# A Helical Minibinder Against a Bacteroidota Endonuclease

The target, an endonuclease from Bacteroidota or possibly one domain of it: MKKTYSFWVYITTNPERSTLYIGMTNNLIRRLVEHYMQRGTSEHFTGRYYCYSLVWYEWHQYVFNAIAREKELKRLLRKEKEELIAKFNPEWKFLNAEICGCWPPSPELLKELGKDDKKG

The starting binder, 71 residues long: QSLLAEIERFQQRMIRRMAAEIEELRARFRAAGRSGAAGREEERAEIQRIQRRGPRGQAREIREALRRSRQ

In silico complex, binder last:
């Protein structure tokens, strides 16, 4: 049986909901776990600003459509991004557990999907 | 290994459901003979609804798999 292609355009935020990150991925669960594991590191925007809390997403079967949508979202004004999120998710709930089954990620999920490196 | 394989199976099953729902929707719009900008916009809006609804049931399946792995 042939694997169906899948792409997610998504928006994450920090606990205070003050900073927004827009991304695209072919595996939303793995990507959210990666953002969480990178929290507090300076190497990545989402790590530096603690943007691992999912507030919006949209599924796309075709990569070109996902790329176009990601670019469109990145050019929105902050107010427009907030309107998009509020229409989809009026309470601004963190949707991570609804996607991943649990949140923060369990040790099992971290082991299977995250880096196995220990960082001091 | 078996947890990751279970998660990937759940992900693929939900992705196939969403793709099938969208294909059924497109077929309904084709059969209805809708044309013009209003018809295309209505179809796009319905597809977007599915795209934003997400993978129904996936979280429950993953949560149950994680619970079993903690035993």
């Amino acid at each position: 049986m042939k694997k169906t292609y899948s792409f997610w355009v998504y928006i994450t935020t920090n606990p205070e909901r003050s900073t927004l990150y827009i991304g695209m991925t072919n595996n939303l669960i793995r990507r959210l776990v990666e953002h969480y594991m990178q929290r507090g590191t300076s190497e990545h925007f989402t790590g530096r600003y603690y943007c691992y809390s999912l507030v919006w997403y949209e599924w796309h079967q075709y990569v070109f459509n996902a790329i176009a949508r990601e670019k469109e979202l990145k050019r929105l004004l902050r107010k427009e991004k907030e309107e998009l999120i509020a229409k989809f998710n009026p309470e601004w709930k963190f949707l991570n557990a609804e996607i991943c089954g649990c949140w923060p990620p369990s040790p099992e999920l971290l082991k299977e999907l995250g880096k196995d490196d220990k960082k001091g | 290994q078996s947890l990751l394989a279970e998660i990937e199976r759940f992900q693929q099953r939900m992705i196939r459901r969403m793709a099938a729902e969208i294909e059924e929707l497109r077929a309904r719009f084709r059969a209805a003979g809708r044309s013009g900008a209003a018809g295309r916009e209505e179809e796009r809006a319905e597809i977007q609804r599915i795209q934003r609804r997400g993978p129904r049931g996936q979280a429950r399946e993953i949560r149950e798999a994680l619970r079993r792995s903690r035993q």

The site combines a group of strands, bearing Trp8, Tyr57, Glu58 and Trp59, with helices and loops that supply Ile29, Phe88, the stretch from Ala97 to Cys102, and Leu109. The binder's first helix lies along target Thr4, Ser6 and Trp59, while its second runs from Phe88 past Ile99 toward Leu109.

All structures and binding outcomes here are computed, and none is measured. Each candidate carries mutations made on the template, the best design so far, and is compared with it.

## 1. Q12I/I62F

Q12I/I62F is expected to weaken binding greatly. In the template, binder Gln12 touches target Lys3 and hydrogen-bonds to the Thr4 backbone, while binder Ile62 rests on Cys100 and Gly101. Isoleucine cannot make that hydrogen bond, and phenylalanine may be too large for a spot so near the target's main chain. The candidate has no reliable modelled placement, so both explanations are conjecture. The template stays.

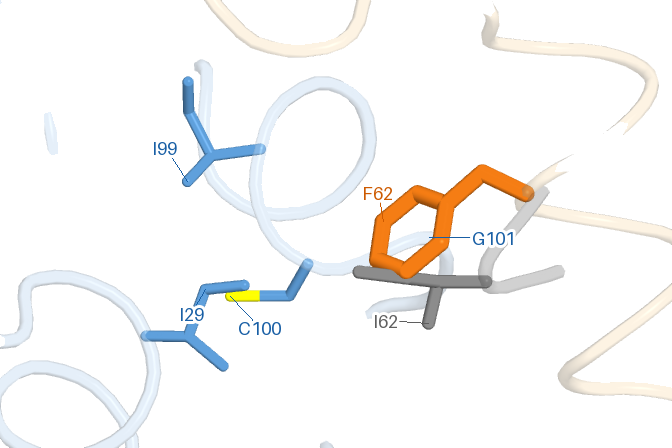
I62F beside target Ile29, Ile99, Cys100 and Gly101, with the old side chain in gray, the new one in orange and target residues in blue. Dashes in these pictures mark polar contacts in a single prediction; only those that persist from model to model count as bonds in the text.

## 2. Q12L/I62Y

The binder is altered by Q12L/I62Y, and its predicted grip is much looser. Binder Leu12 finds no lasting partner, and Tyr62 keeps target Gly101 but not Cys100. The hydrogen bonds from binder Gln11 to Asn27 and from Arg16 to the Lys2 backbone also disappear. As in candidate 1, a polar residue becomes hydrophobic and a compact one becomes aromatic, and either could be responsible. Neither mutation is kept.

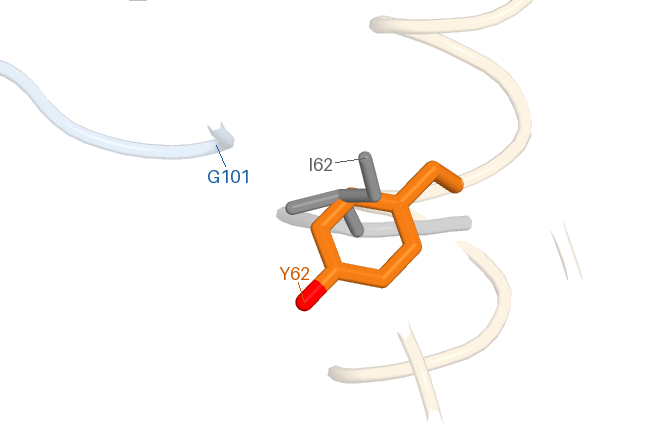
I62Y near target Gly101, with the old binder laid onto the new pose.

## 3. A59R

According to the prediction, A59R makes the binder better at holding the target. Binder Ala59 touches only target Glu98, whereas arginine lies along Ala97, Glu98 and Gly101, and its backbone hydrogen-bonds to that of Glu98. The longer side chain probably helps by covering more of this stretch. Its positive charge may also suit the acidic neighbor, although no salt bridge appears between them. Elsewhere, binder Glu8 pairs with target Lys3, and Gln11 leaves Asn27 and Ile29. This candidate becomes the template.

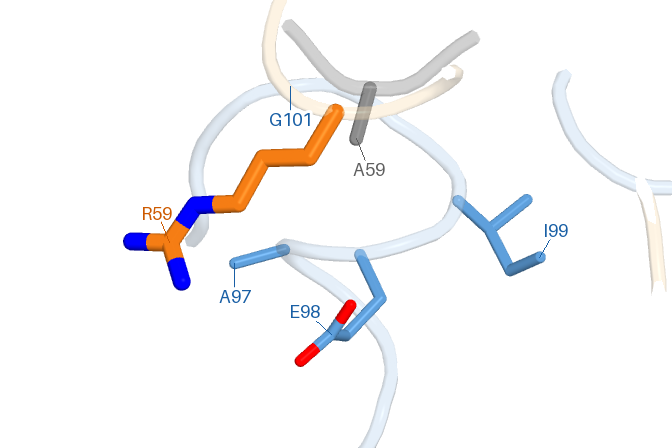
A59R with target Ala97, Glu98, Ile99 and Gly101.

## 4. E8Q/I62R

The computed outcome of E8Q/I62R is a strongly destabilized complex. Neutral glutamine at binder position 8 gives up the salt bridge to target Lys3. Binder Arg62 hydrogen-bonds to the Glu98 backbone instead of covering Cys100 and Gly101. The whole binder shifts, and its Ile7 takes over that patch, which hints that the patch prefers an aliphatic partner. The template is retained.

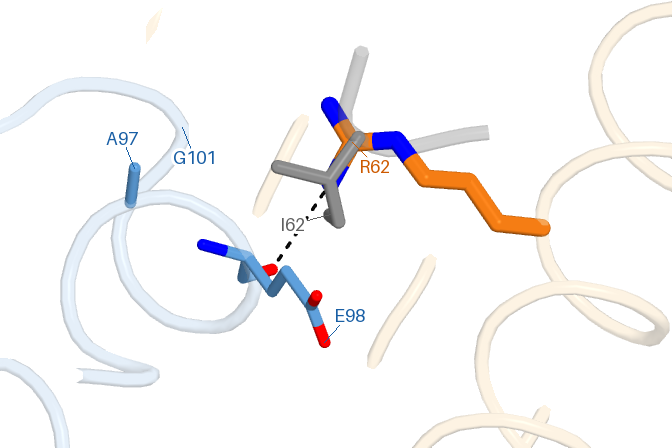
I62R near target Ala97, Glu98 and Gly101, with the old binder laid onto the new pose.

## 5. L4A/R59F

The L4A/R59F variant shows far poorer predicted binding. Binder Leu4 sits against target Glu112 and Leu113, but alanine makes only a backbone hydrogen bond to Glu112. Binder Phe59 turns to Ile99, abandoning arginine's contacts with Ala97, Glu98 and Gly101, and Ile62 slips off Cys100. Lost packing in either region could account for the decline, and both mutations are discarded.

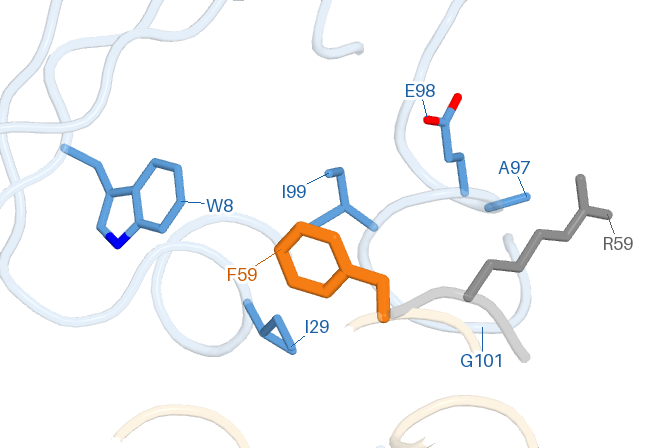
R59F with target Trp8, Ile29, Ala97, Glu98, Ile99 and Gly101.

## 6. R16V

R16V, in the binder's first helix, is predicted to disfavor binding. Binder Arg16 only grazes target Met1, Lys2 and Thr4, and valine grazes Thr4 alone. The salt bridge between binder Glu8 and target Lys3 is lost as well. Such light contacts explain little, but a β-branched, nonpolar residue may be ill suited to a helix position at the polar rim of the interface. Arg16 remains.

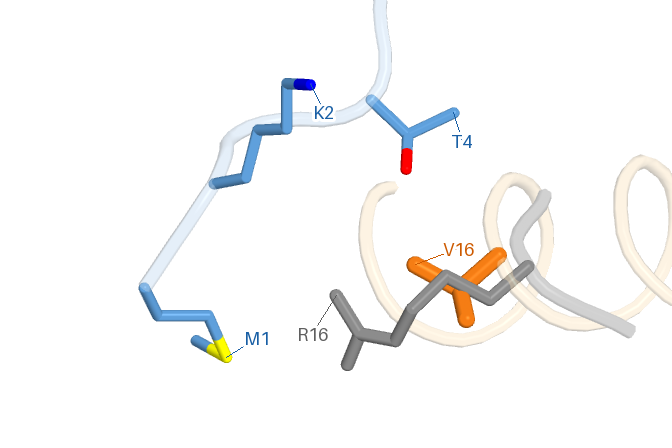
R16V beside target Met1, Lys2 and Thr4.

## 7. R52P/R70L

The expectation is that R52P/R70L weakens binding severely. Binder Arg52 lies against target Phe88 and forms a salt bridge with Glu58, and binder Arg70 forms another with Glu108. Both charges are removed, and proline, which has no backbone NH, may distort the second helix. No dependable pose emerges to separate these possibilities, and the template stands.

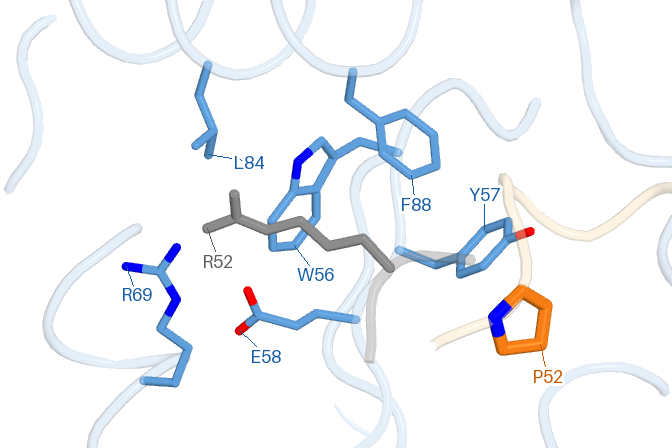
R52P near target Tyr57, Glu58, Arg69 and Phe88, with the variant laid onto the earlier design's pose.

## 8. I15E/L66V

With I15E/L66V, the binder's modelled grip loosens sharply. Binder Ile15 covers target Thr4, Ser6 and Trp59. Glutamate hydrogen-bonds to Ser6, but it loses Thr4 and sets a charge against the Trp59 ring, where shedding water is probably costly. At binder position 66, the shorter valine exchanges Ser106 and Leu109 for Gly101 and Cys102. New hydrogen bonds from the binder's N-terminal end to Glu112 evidently do not compensate, and the candidate is dropped.

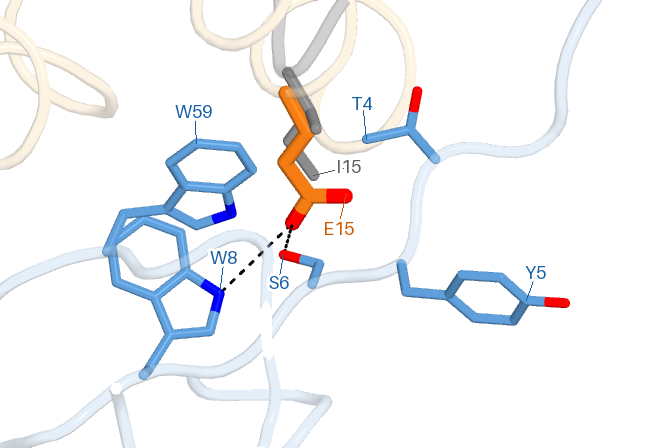
I15E with target Thr4, Tyr5, Ser6, Trp8 and Trp59.

## 9. E8D/P55F

E8D/P55F is predicted to make the binder better at holding the target. Binder Pro55 touches only target Trp8, while phenylalanine reaches Trp8, Tyr57 and Ile99, a hydrophobic cluster well matched to an aromatic ring. Removing proline may also regularize the helix. Binder position 8 keeps its negative charge but changes salt-bridge partner from Lys3 to Arg30. Either mutation may supply the gain, and both enter the template.

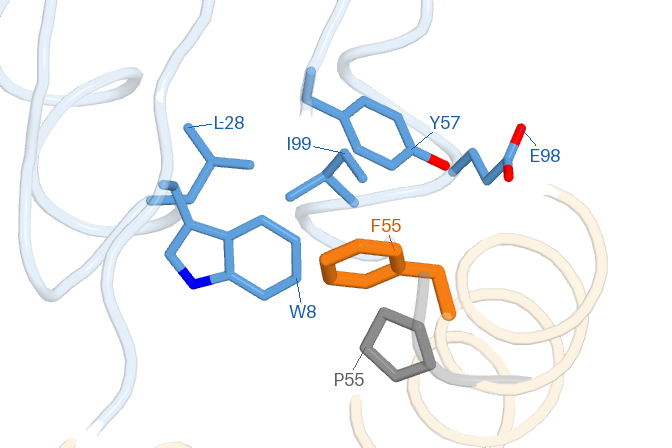
P55F among target Trp8, Leu28, Tyr57, Glu98 and Ile99.

## 10. R63L

In the model, R63L leaves the complex about as stable as before. Binder Arg63 touches target Gly101 and hydrogen-bonds to its backbone, and leucine keeps only the touch. Binder Arg59 meanwhile forms hydrogen bonds to the backbones of Ala97 and Gly101, so one arginine may be standing in for the other. The template keeps Arg63.

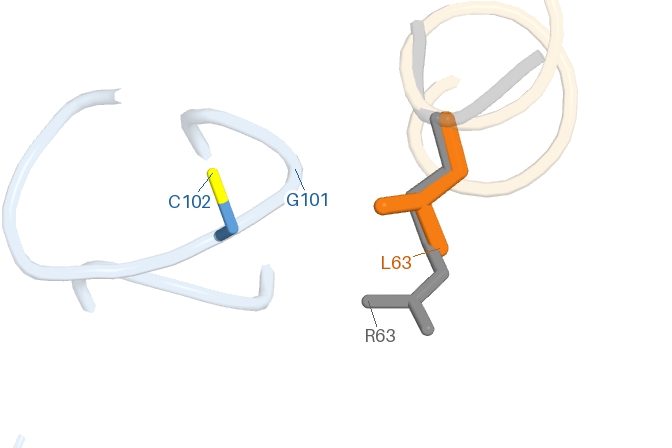
R63L beside target Gly101 and Cys102.

## 11. Q11N/E41G

The Q11N/E41G variant shows essentially unchanged predicted binding. Binder Gln11 leans on target Ile29, which the shorter asparagine scarcely reaches. Binder Glu41 only brushes Lys87, and glycine has no consistent contact. Both interactions appear to contribute little in this template, which is retained.

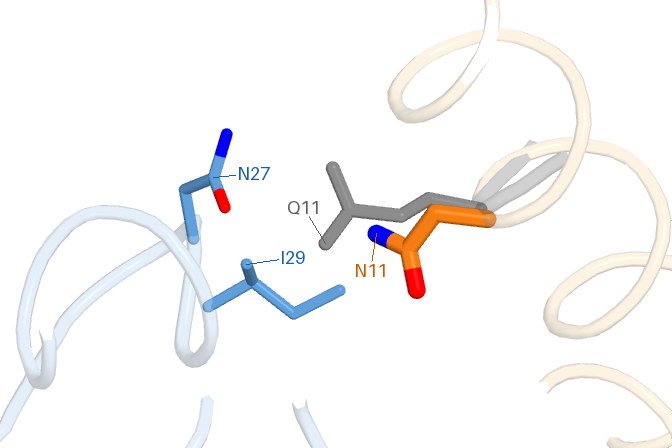
Q11N near target Asn27 and Ile29.

## 12. I15Y/R44E

I15Y/R44E is computed to disfavor binding strongly. Binder Tyr15 adds target Trp8 and Trp59 to isoleucine's contacts with Thr4 and Ser6. Its bulk may displace the first helix, however, since binder Asp8 loses Arg30 and Gln11 loses Ile29. On the second helix, reversing the charge of Arg44 ends an unfavorable approach to target Arg69 but destroys the salt bridge to Glu58. The two effects cannot be separated, and neither mutation is kept.

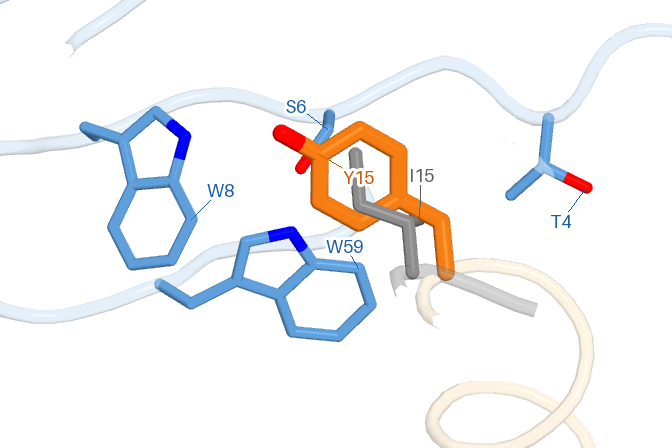
I15Y with target Thr4, Ser6, Trp8 and Trp59.

## 13. Q48H/Q58N

Q48H/Q58N is expected to strengthen binding. Binder Gln48 contacts only target Phe88, whereas histidine lies against both Phe88 and Glu58 and hydrogen-bonds to the latter. A flat, polar ring suits a place where an aromatic residue adjoins a carboxylate. Binder position 58 goes from skimming Ile29 and Ile99 to skimming Ile29 alone, and the backbones of binder Leu3 and Leu4 gain hydrogen bonds to Glu112. Histidine offers the more visible explanation, but it is not tested alone. Both mutations join the template.

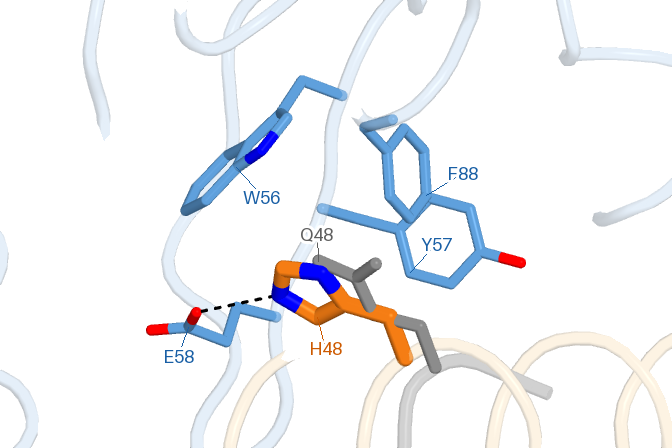
Q48H with target Trp56, Tyr57, Glu58 and Phe88.

## 14. Q1M/A27Q

After Q1M/A27Q, the predicted grip is much as it was. Binder position 1 lies at the N-terminus and position 27 in the first helix, and neither engages the target persistently before or after mutation. The template is unchanged.

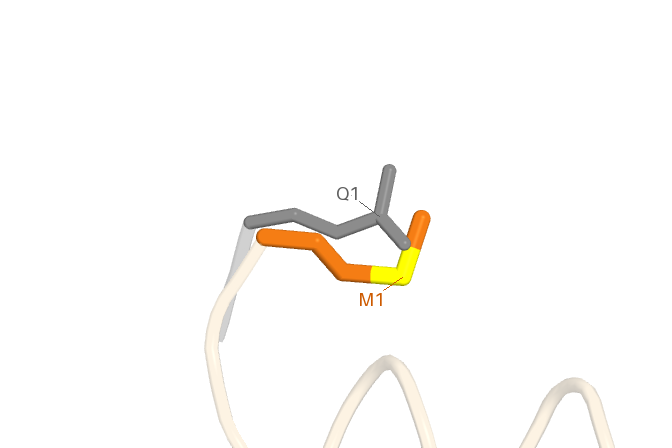
Q1M, with no target residue close enough to be drawn.

## 15. F10L/R16E

According to the prediction, F10L/R16E makes the binder no better or worse at holding the target. Binder position 10 stays clear of the target. At position 16, arginine's faint contacts with target Lys2 and Thr4 give way to a glutamate that touches and hydrogen-bonds to Thr4. Read alongside R16V, this suggests that a flexible polar side chain matters more here than the sign of its charge. The candidate is not adopted.

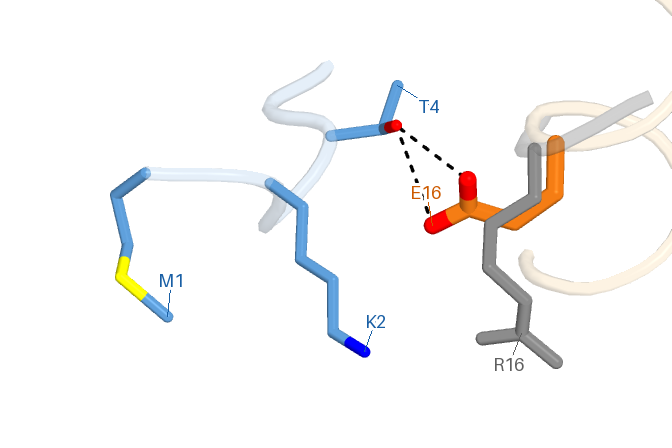
R16E beside target Met1, Lys2 and Thr4.

## 16. Q1M

The computed outcome of Q1M alone is a complex of about the same stability. Neither glutamine nor methionine at the binder's N-terminus settles on the target, in agreement with candidate 14. Gln1 stays.

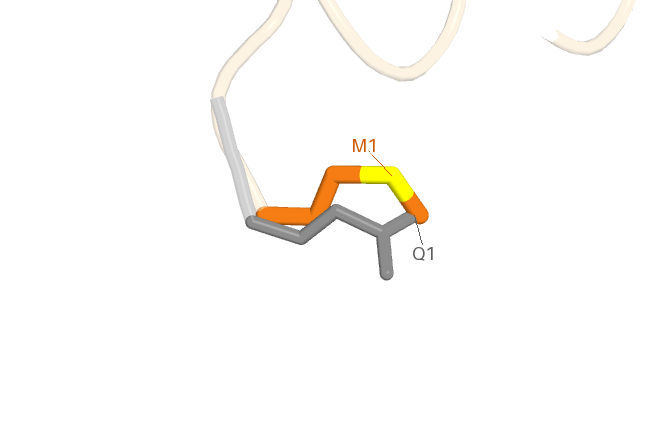
Q1M at the start of the binder, with no target residue within drawing range.

## 17. H48Q/R59A

The H48Q/R59A variant shows poorer predicted binding. Both binder positions return to their starting residues. Gln48 keeps target Phe88 but loses Glu58, and Ala59 only skims the Ala97 to Gly101 stretch, where arginine lay against Glu98. The backbone hydrogen bonds from binder Leu3 and Leu4 to Glu112 also vanish. The result agrees with candidates 3 and 13, but does not establish a separate contribution from histidine. The template stands.

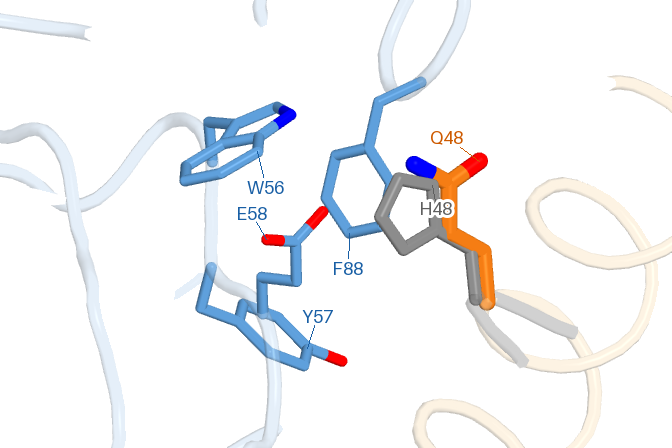
H48Q with target Trp56, Tyr57, Glu58 and Phe88.

## 18. Q51Y

Q51Y, in the binder's second helix, is predicted to disfavor binding. The amide of binder Gln51 hydrogen-bonds to the backbones of both target Tyr57 and Trp59. Tyrosine touches more of the surface, spanning Trp8, Tyr57, Glu58 and Trp59, but retains only the bond to Tyr57. Binder His48 also loses its hydrogen bond to Glu58, and Arg44 its packing there. The added bulk seems to cost more in polar complementarity than it returns in contact, and Gln51 remains.

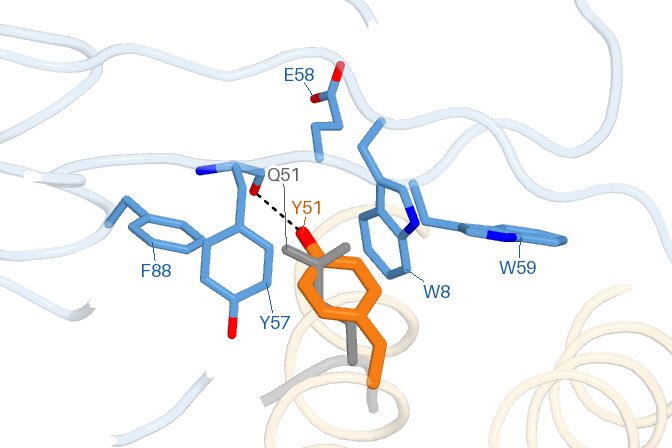
Q51Y with target Trp8, Tyr57, Glu58, Trp59 and Phe88.

## What the target wants from a binder

The best design is candidate 13, which carries E8D/Q48H/P55F/Q58N/A59R: QSLLAEIDRFQQRMIRRMAAEIEELRARFRAAGRSGAAGREEERAEIHRIQRRGFRGNRREIREALRRSRQ

Its interface is modelled with confidence, and its predicted binding is far better than that of the starting binder.

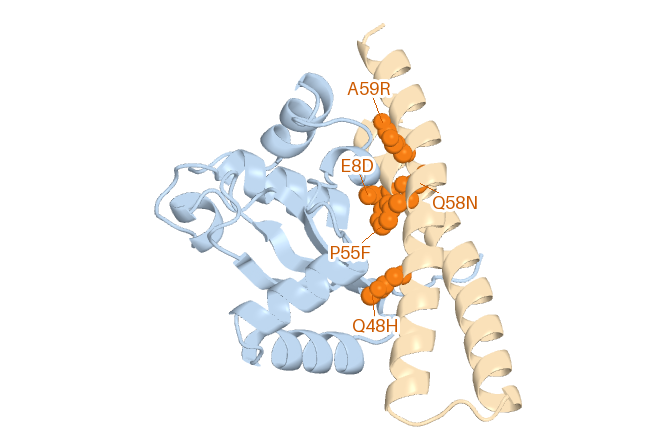
The whole final complex, with the target in pale blue, the binder in pale orange and the side chains that differ from the start as orange spheres.

The predictions favor a hydrophobic center. Binder Phe55 sits among target Trp8, Leu28, Tyr57 and Ile99, while binder Met14, Ile15, Met18, Ala19 and Ile22 together cover Trp8 and Trp59. Aliphatic residues complete the packing, with binder Ile62 on Cys100 and Gly101, Leu66 on Cys102, and Leu3 and Leu4 around Leu109.

Around that center, they favor polar groups matched to particular partners. These are an amide at binder position 51 for the target's strand backbone, Arg44 and His48 for Glu58, Arg52 for Phe88 and Glu98, a long arginine at 59 along Glu98, and an acid at 8 for Arg30. Only the preferences at 51 and 59 among these rest on single mutations. Binder positions 1, 10, 11, 27, 41 and 63 appear to tolerate the changes tried.

The predictions argue against tyrosine at binder position 51 and valine at 16. With less certainty, because these mutations come in pairs, they also discourage aromatic or charged replacements at 15 and 62, hydrophobic residues at 12, phenylalanine at 59, shortened leucines at 4 and 66, and loss of the arginines at 44, 52 and 70. On this surface, a larger side chain is not favored merely because it touches more, especially where it displaces a hydrogen bond or salt bridge.